# Editing a minibinder against a META domain-containing protein

The binder covers a surface where acidic strands meet two loops and the start of a short helix. This surface belongs to a META domain-containing protein from an unclassified Mesosutterella, and the sequence shown may be just one domain of it.

Target sequence: MNRRTFALALSALALGCLPPARAAQAPALKNLGGTRWMMVLPKGSSCEVPPEVDFAKDGTLEGDTGCNEFGGTWETDGKRLSIKRRNKTSRNCAKQFLDLEHAFAGALDRTDSAKPAGSDLILLDAEGRELLRLTPAVAGSCQ

Starting binder, 93 residues: VLKLSWKVDRKMRRLIFFFKYLLRKRVEGEEPEEAYVEDQSEELREFWRRASEEERREFLRRFLREMERLYEEYGDEEAVLEAIELFRRIISQ

In silico complex, binder last:
């Protein structure tokens, strides 16, 4: 390989082989299985134990409101999202955690669809109004 | 370095936050919510009783690190010592 051929190969690598580091897009609803999400918290909220939900590929779900654990089922036809959840625990928690639990659980219970917002997922009610914003639950995402 | 399951990691974080909550209540001159105190105290006792030696060591590492951070944040040595004493009392029951 001569210098000219090598330089062209390097240019092609620079143009195509090092894509910019960008956040992954939120999956389509059909591909929600196998993904875990956390609530985007109101400003000033404690981020130590954020509400989270895990959508399993088999149509089951598990989650944690920061206060209580829950399980349930989810299903989608690709346009609508239906969530049925059931509490697994009934702890008493500080008011700030109860408030987050009620917001998170209430949004999940009222969900009729969702839309992407970059890497985030916005849950919508039957009227298309925003209920809650979810972001991928990865290590360090809540700092 | 101990690898913890996601559920155990969240439990440790919740139990340590309980002490942060108590310390902040004391600093703010407010009474903590009694039902929350009772629930978290019982959960800590159960966790400690069942925890492996490695889990106990990791919990202590996290707990003491957070007590140090709270001392840096508030400068209230007595509040930090009270939180540590409460921890010792709970796990000895």
């Amino acid at each position: 390989m001569n210098r000219r051929t090598f330089a062209l190969a390097l240019s092609a690598l620079a143009l195509g082989c090092l894509p910019p580091a960008r956040a992954a897009q939120a999956p389509a609803l059909k591909n929600l299985g196998g993904t875990r999400w956390m609530m985007v918290l109101p400003k000033g909220s404690s981020c130590e134990v954020p509400p989270e939900v895990d959508f399993a590929k088999d149509g089951t779900l598990e989650g944690d409101t920061g206060c209580n654990e829950f399980g349930g089922t989810w299903e989608t036809d690709g346009k609508r999202l239906s969530i049925k959840r059931r509490n697994k625990t009934s702890r008493n928690c500080a008011k700030q955690f109860l408030d987050l639990e009620h917001a998170f659980a209430g949004a999940l219970d009222r969900t009729d669809s969702a839309k992407p917002a970059g890497s985030d997922l916005i849950l919508l009610d039957a009227e298309g109004r925003e209920l809650l914003r979810l972001t991928p639950a990865v290590a360090g995402s809540c700092q | 370095v101990l690898k913890l399951s996601w559920k155990v990691d969240r439990k440790m974080r919740r139990l340590i936050f309980f002490f942060k909550y108590l310390l902040r209540k004391r600093v703010e001159g407010e009474e903590p919510e009694e039902a929350y105190v009772e629930d978290q105290s019982e959960e800590l006792r159960e966790f400690w009783r069942r925890a492996s030696e490695e889990e106990r060591r990791e919990f202590l590492r996290r707990f003491l690190r957070e007590m140090e951070r709270l001392y840096e944040e508030y400068g209230d040595e007595e509040a930090v010592l009270e939180a540590i004493e409460l921890f010792r009392r709970i796990i000895s029951q």

All structures and binding changes here come from computer prediction, not laboratory measurement. Each variant is compared with the parent sequence, the best design up to that point. Edited positions always belong to the binder.

## R10→M and R14→Y

What happens when two arginines in helix 1 give way to uncharged side chains?

Result: The pair is predicted to be severely damaging, and the parent sequence stays. R10 forms salt bridges with target E52 and D64 and a hydrogen bond to the target's P50 backbone, while R14 lies near target R91. The variant cannot be placed reliably. Methionine cannot supply those polar bonds, a plausible cost, but either edit could be responsible.

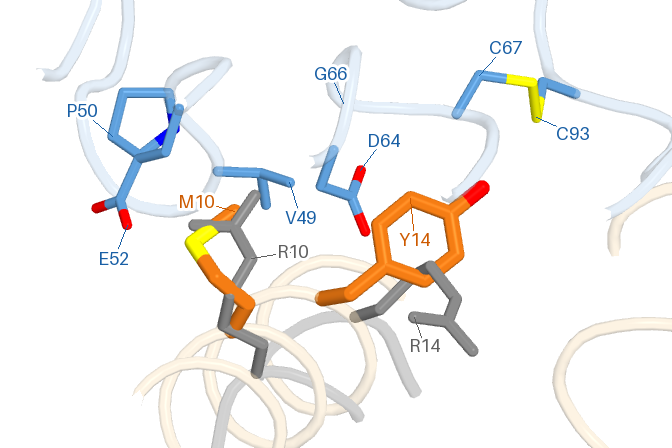
R10→M and R14→Y near target P50, E52 and D64, with old side chains gray, new ones orange and target residues blue. Only one of the repeated predictions is pictured each time, with dashes for its possible hydrogen bonds; the text counts only contacts that most of the models share.

## R69→E

Does reversing a charge in helix 3 matter?

Result: The edit is predicted to be harmless, but brings no gain and is not kept. Neither side chain makes lasting contact with the target.

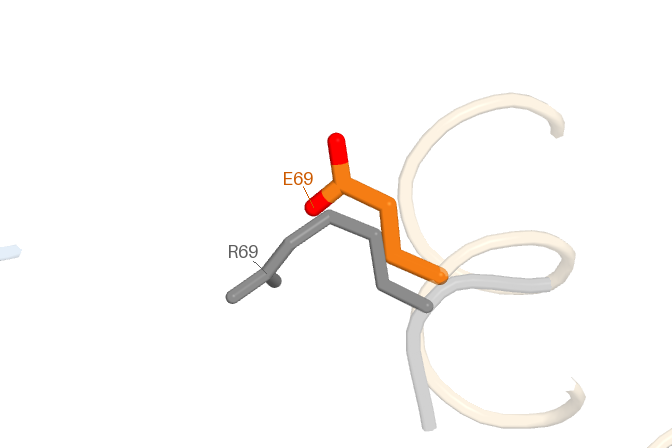
R69→E, with no target residue close enough to draw.

## R14→D

R14 sits near the positive target R91, so how does an acid fare in its place?

Result: This variant is expected to be a much weaker binder and is dropped. No dependable bound structure emerges. Judging by R91 alone misleads: the site also includes acidic target E48, E52 and D64, which may favor arginine and repel aspartate.

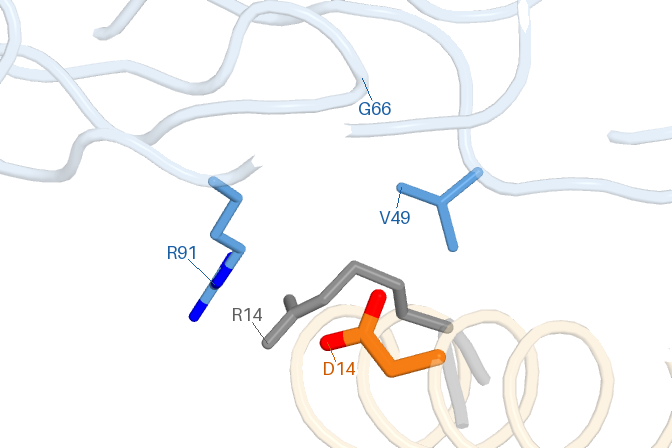
R14→D near target V49, G66 and R91.

## Y36→E and D39→T

How does helix 2 respond to trading a ring for an acid and an acid for threonine?

Result: The variant ranks lower and is discarded. In the parent sequence, Y36 rests on target C93 and A94, and D39 hydrogen-bonds to target N92. The variant's placement is uncertain. Losing either the ring's nonpolar surface or those bonds could explain the decline.

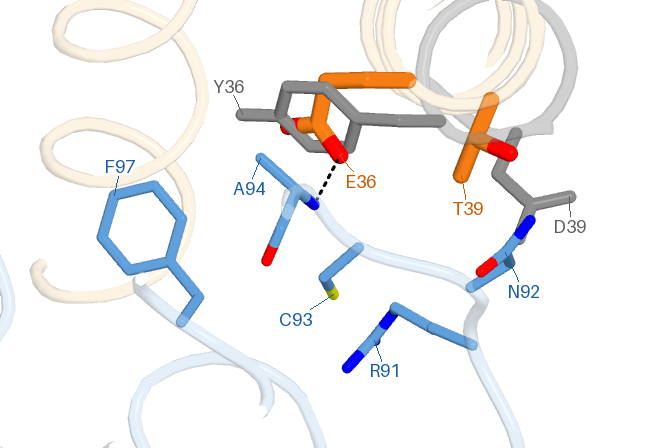
Y36→E and D39→T beside target N92, C93 and A94.

## D39→Q and E72→R

What about an amide at 39, together with a charge reversal in helix 3?

Result: The pair is predicted to be advantageous and becomes the parent sequence. Q39 keeps a hydrogen bond to the target's N92 backbone and now also lies against target R91, perhaps through its longer reach. Binder R14 gains contact with target V49, while binder E33 loses its contacts. Position 72 stays off the interface, making Q39 the likelier contributor, though it is not tested alone.

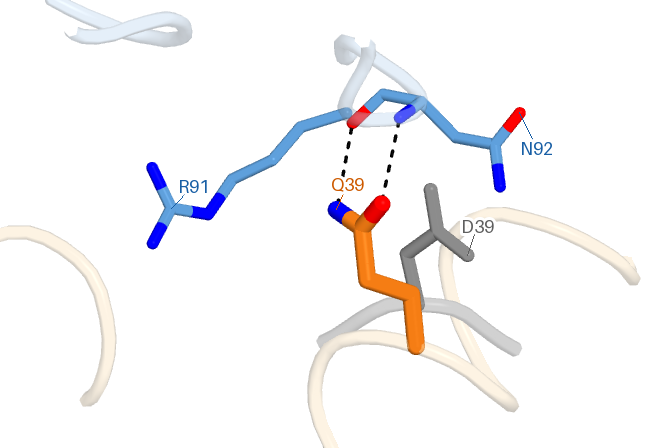
D39→Q beside target R91 and N92.

## R13→H and A35→L

What follows from histidine in helix 1 and a bulkier residue in helix 2?

Result: The combination is predicted to be harmful and is left behind. R13 hydrogen-bonds to the target's E48 backbone, whereas H13 touches target G140. L35 meets target N92 more fully than alanine, but the binder shifts and its W6 loses contact with target E52, G63 and D64. The lost R13 bond may have helped hold helix 1 in position.

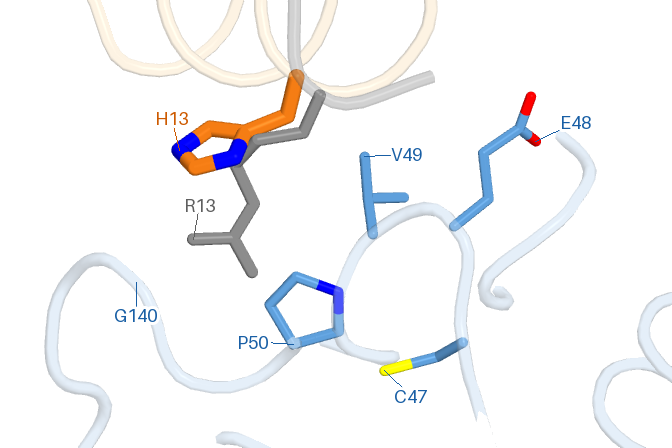
R13→H near target E48, V49 and G140.

## F17→Q

How does a polar side chain compare with an aromatic ring in helix 1?

Result: Glutamine is predicted to be helpful and joins the parent sequence. F17 touches target E48, Q96 and F97; Q17 touches E48, V49 and F97. A slimmer, polar side chain may suit this partly charged pocket better. Binder I16 now reaches target E48, and binder E33 regains target A94 and K95, although binder K7 loses its salt bridge to target E62.

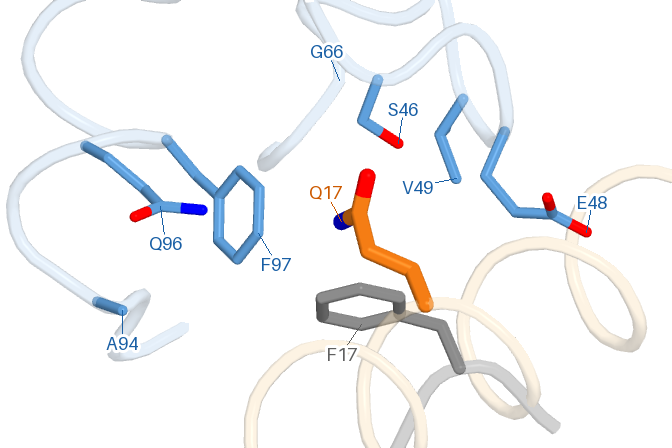
F17→Q among target E48, V49, Q96 and F97.

## L64→R and R69→E

What do two charge changes in helix 3 do?

Result: The variant ranks about level, so the parent sequence stands. Neither position engages the target before or after.

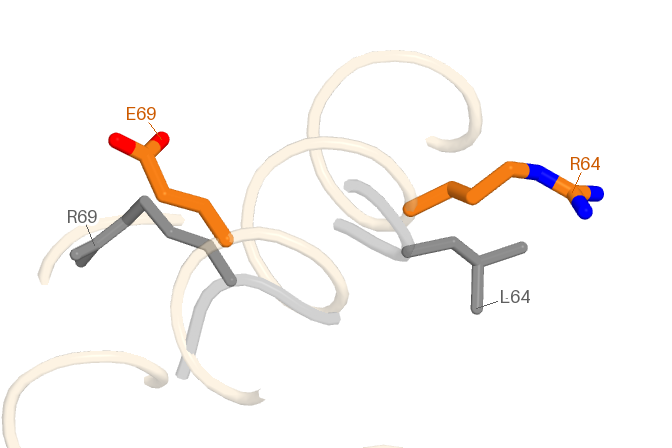
L64→R and R69→E, with no target residue within drawing range.

## K7→R and Q39→L

What if helix 1 swaps one base for another while position 39 turns hydrophobic?

Result: A far weaker binder is expected, and both edits are rejected. K7 only grazes target E69, whereas Q39 bonds to the target's N92 backbone. Leucine's side chain cannot make that bond, which suggests a cause, but the edits are not separated and the variant has no trustworthy placement.

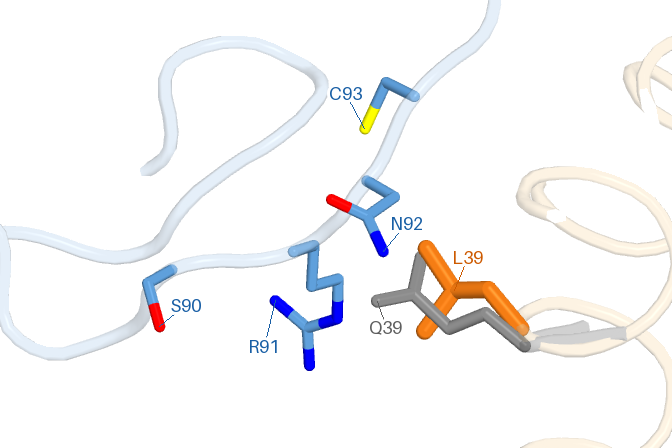
Q39→L near target R91 and N92, with the variant laid onto the earlier design's pose.

## E73→R

Does switching this helix 3 acid to a base have an effect?

Result: The switch is predicted to be tolerated, without a benefit, and is not adopted. Both side chains stay clear of the target.

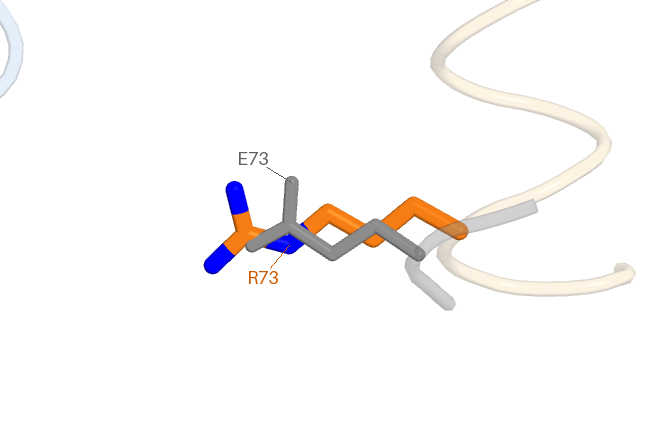
E73→R, with no target residue near enough to show.

## R13→M and E43→P

How do methionine in helix 1 and proline in helix 2 fare?

Result: They rank far lower and are dropped. M13 touches target V49 but loses arginine's bond to the target's E48 backbone. P43 gives up the salt bridge with target R91 and may also distort its helix. The binder shifts, as it does in the other variant lacking R13, though neither isolates that position.

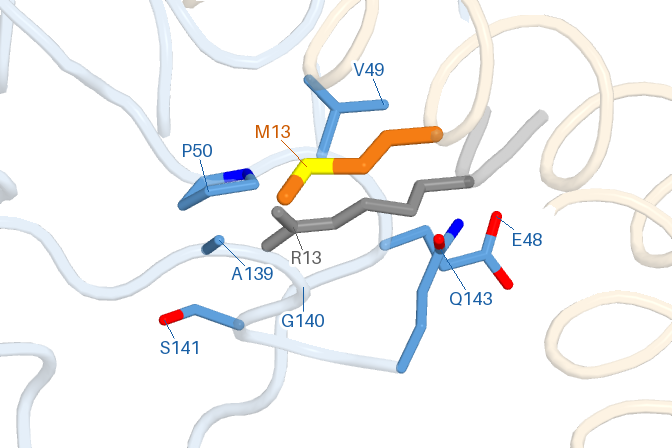
R13→M near target E48, V49 and P50.

## R69→E on the current parent sequence

How does this reversal behave now that Q17, Q39 and R72 are present?

Result: It is again predicted to be neutral and is not kept. Position 69 still makes no persistent target contact.

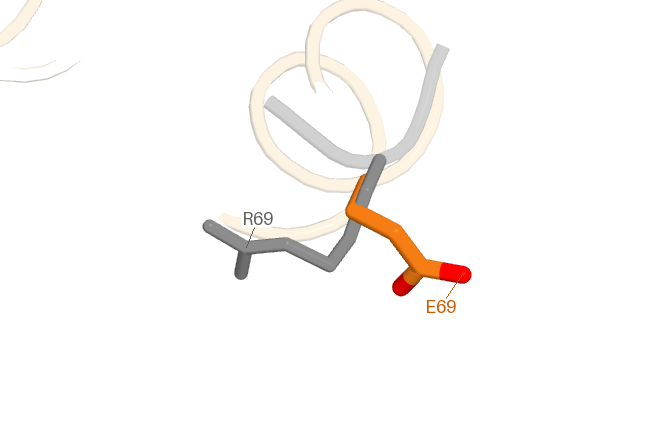
R69→E, with no target residue close enough to appear.

## R88→L

What does a hydrophobic residue do in helix 4?

Result: The ranking hardly moves, and the parent sequence is unchanged. Position 88 is off the interface in both forms. A salt bridge appears between binder K7 and target E69, without an evident payoff.

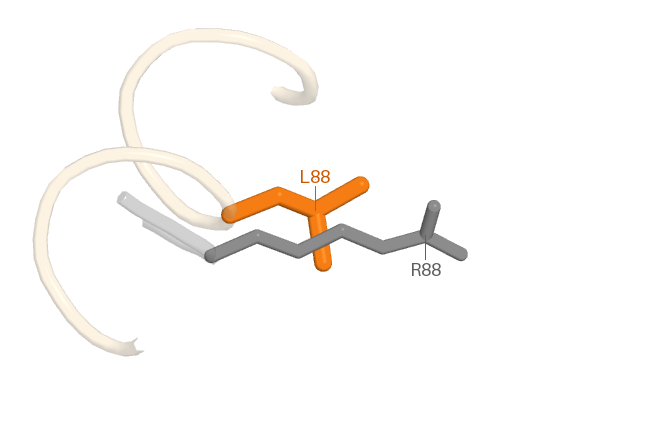
R88→L, with no target residue nearby to draw.

## Q17→R and Y21→R

What happens with two more arginines along helix 1?

Result: The pair is predicted to be very harmful and is discarded. R17 keeps glutamine's contacts and adds a bond to the target's G66 backbone. However, R21 only brushes target A94 and F97, where tyrosine packs, and binder I16 and E33 lose contacts too. Lost aromatic packing may outweigh the new bond, though R17 could also be at fault.

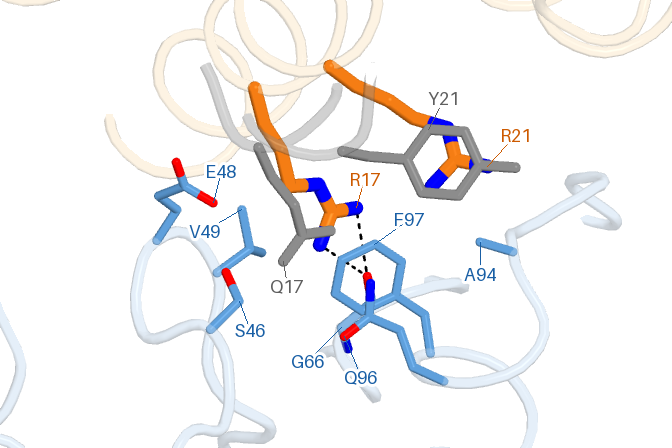
Q17→R and Y21→R near target E48, G66, A94 and F97.

## I16→A and E33→D

What comes of shortening one side chain in helix 1 and another in the following loop?

Result: Binding is predicted to weaken sharply, so the parent sequence stays. A16 scarcely reaches target E48, which isoleucine lies against. D33 bonds to target N92, giving up glutamate's contact with target A94 and its bond to the K95 backbone. Binder R14 gains backbone bonds, but binder K11 approaches the like-charged target R91. Length may matter at either edited position.

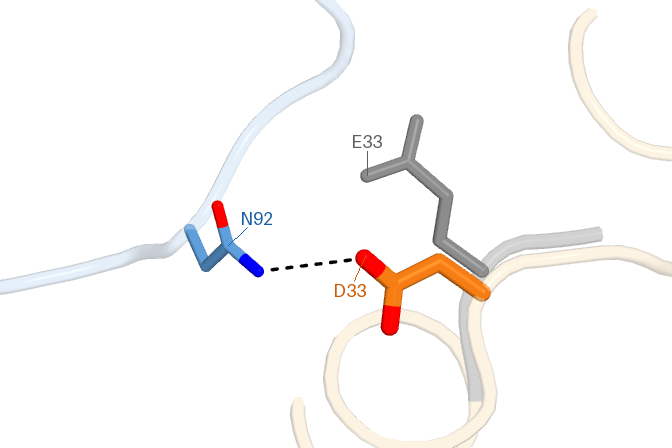
E33→D beside target N92, with the old binder laid onto the new pose.

## W6→Y and Q40→M

How does a smaller ring in helix 1 fare alongside methionine in helix 2?

Result: This variant is expected to be a stronger binder and becomes the parent sequence. Y6 preserves tryptophan's hydrogen bond to target E52, but leans on target R36 rather than E52 and D64. Its hydroxyl may allow a better fit. Position 40 makes no lasting contact, although methionine could favor the helix, so the credit remains unassigned.

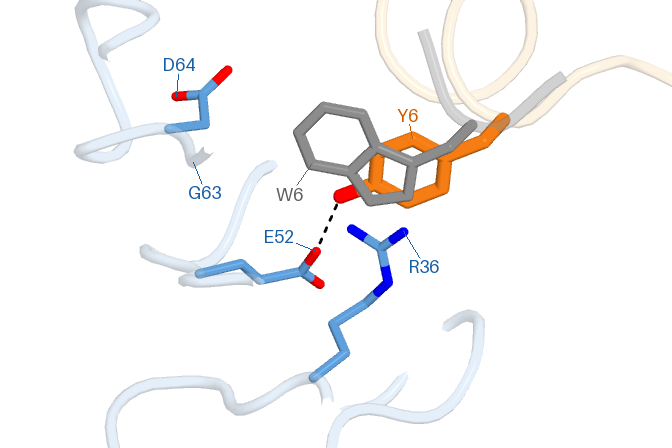
W6→Y among target R36, E52 and D64.

## Y36→H and E66→D

What do a more polar ring in helix 2 and a shorter acid in helix 3 bring?

Result: The pair is predicted to be damaging and is not retained. H36 keeps tyrosine's contacts with target C93, A94 and F97 and adds bonds to the target's N92 and A94 backbone, but binder Q39 loses its own bond to N92. Position 66 remains near the like-charged target E48. Together with the variant containing Y36→E, this suggests a preference for a larger, less polar side chain at 36.

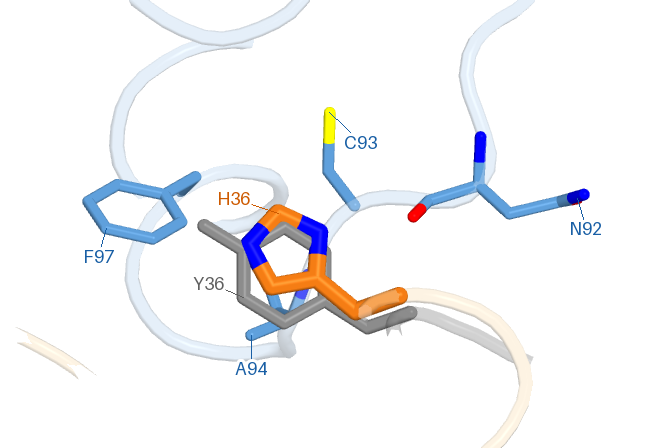
Y36→H beside target N92, C93, A94 and F97.

## Y21→F and A35→V

What is the effect of removing a hydroxyl in helix 1 and enlarging an alanine in helix 2?

Result: The edits are predicted to be tolerated, with no net gain, and are not kept. F21 extends tyrosine's contact with target A94 to Q96 and F97, and V35 touches target N92 as alanine does. Binder R10 trades its bonds to target P50 and E52 for a salt bridge with target E69. The hydroxyl at 21 appears dispensable.

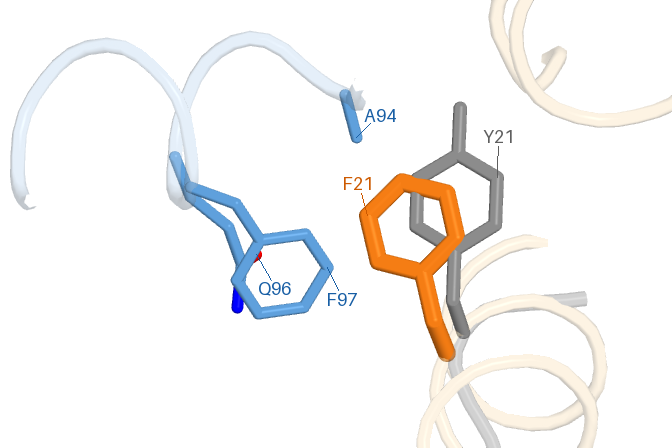
Y21→F against target A94, Q96 and F97.

## The final design

The best design carries W6→Y, F17→Q, D39→Q, Q40→M and E72→R. It ranks far higher than the start, and its interface is predicted with confidence.

Final sequence: VLKLSYKVDRKMRRLIQFFKYLLRKRVEGEEPEEAYVEQMSEELREFWRRASEEERREFLRRFLREMERLYREYGDEEAVLEAIELFRRIISQ

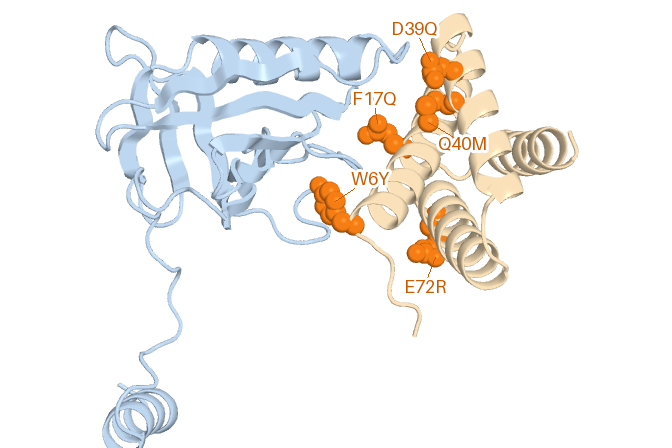
The final complex, with the target pale blue, the binder pale orange and side chains that differ from the start as orange spheres.

## What this target wants

Along helix 1, the predictions favor arginines at binder positions 10, 13 and 14, facing the target's acids and exposed loop backbone. In the final model, R14 forms a salt bridge with target D64 and a hydrogen bond to the target's C67 backbone. They also favor tyrosine at 6 beside target E52, glutamine at 17 and an aromatic ring at 21.

Against the target stretch from R91 to F97, they favor binder glutamates at 33 and 43, tyrosine at 36 and glutamine at 39. Only the preferences at 14 and 17 rest on single edits; the rest are inferred from pairs.

The predictions argue against an acid at 14, stripping helix 1 of its arginines, shortening 16 and 33 together, and variants with proline at 43 or leucine at 39. Extra hydrogen bonds need not repay lost contacts, and edits confined to noncontacting positions in helices 3 and 4 make little predicted difference.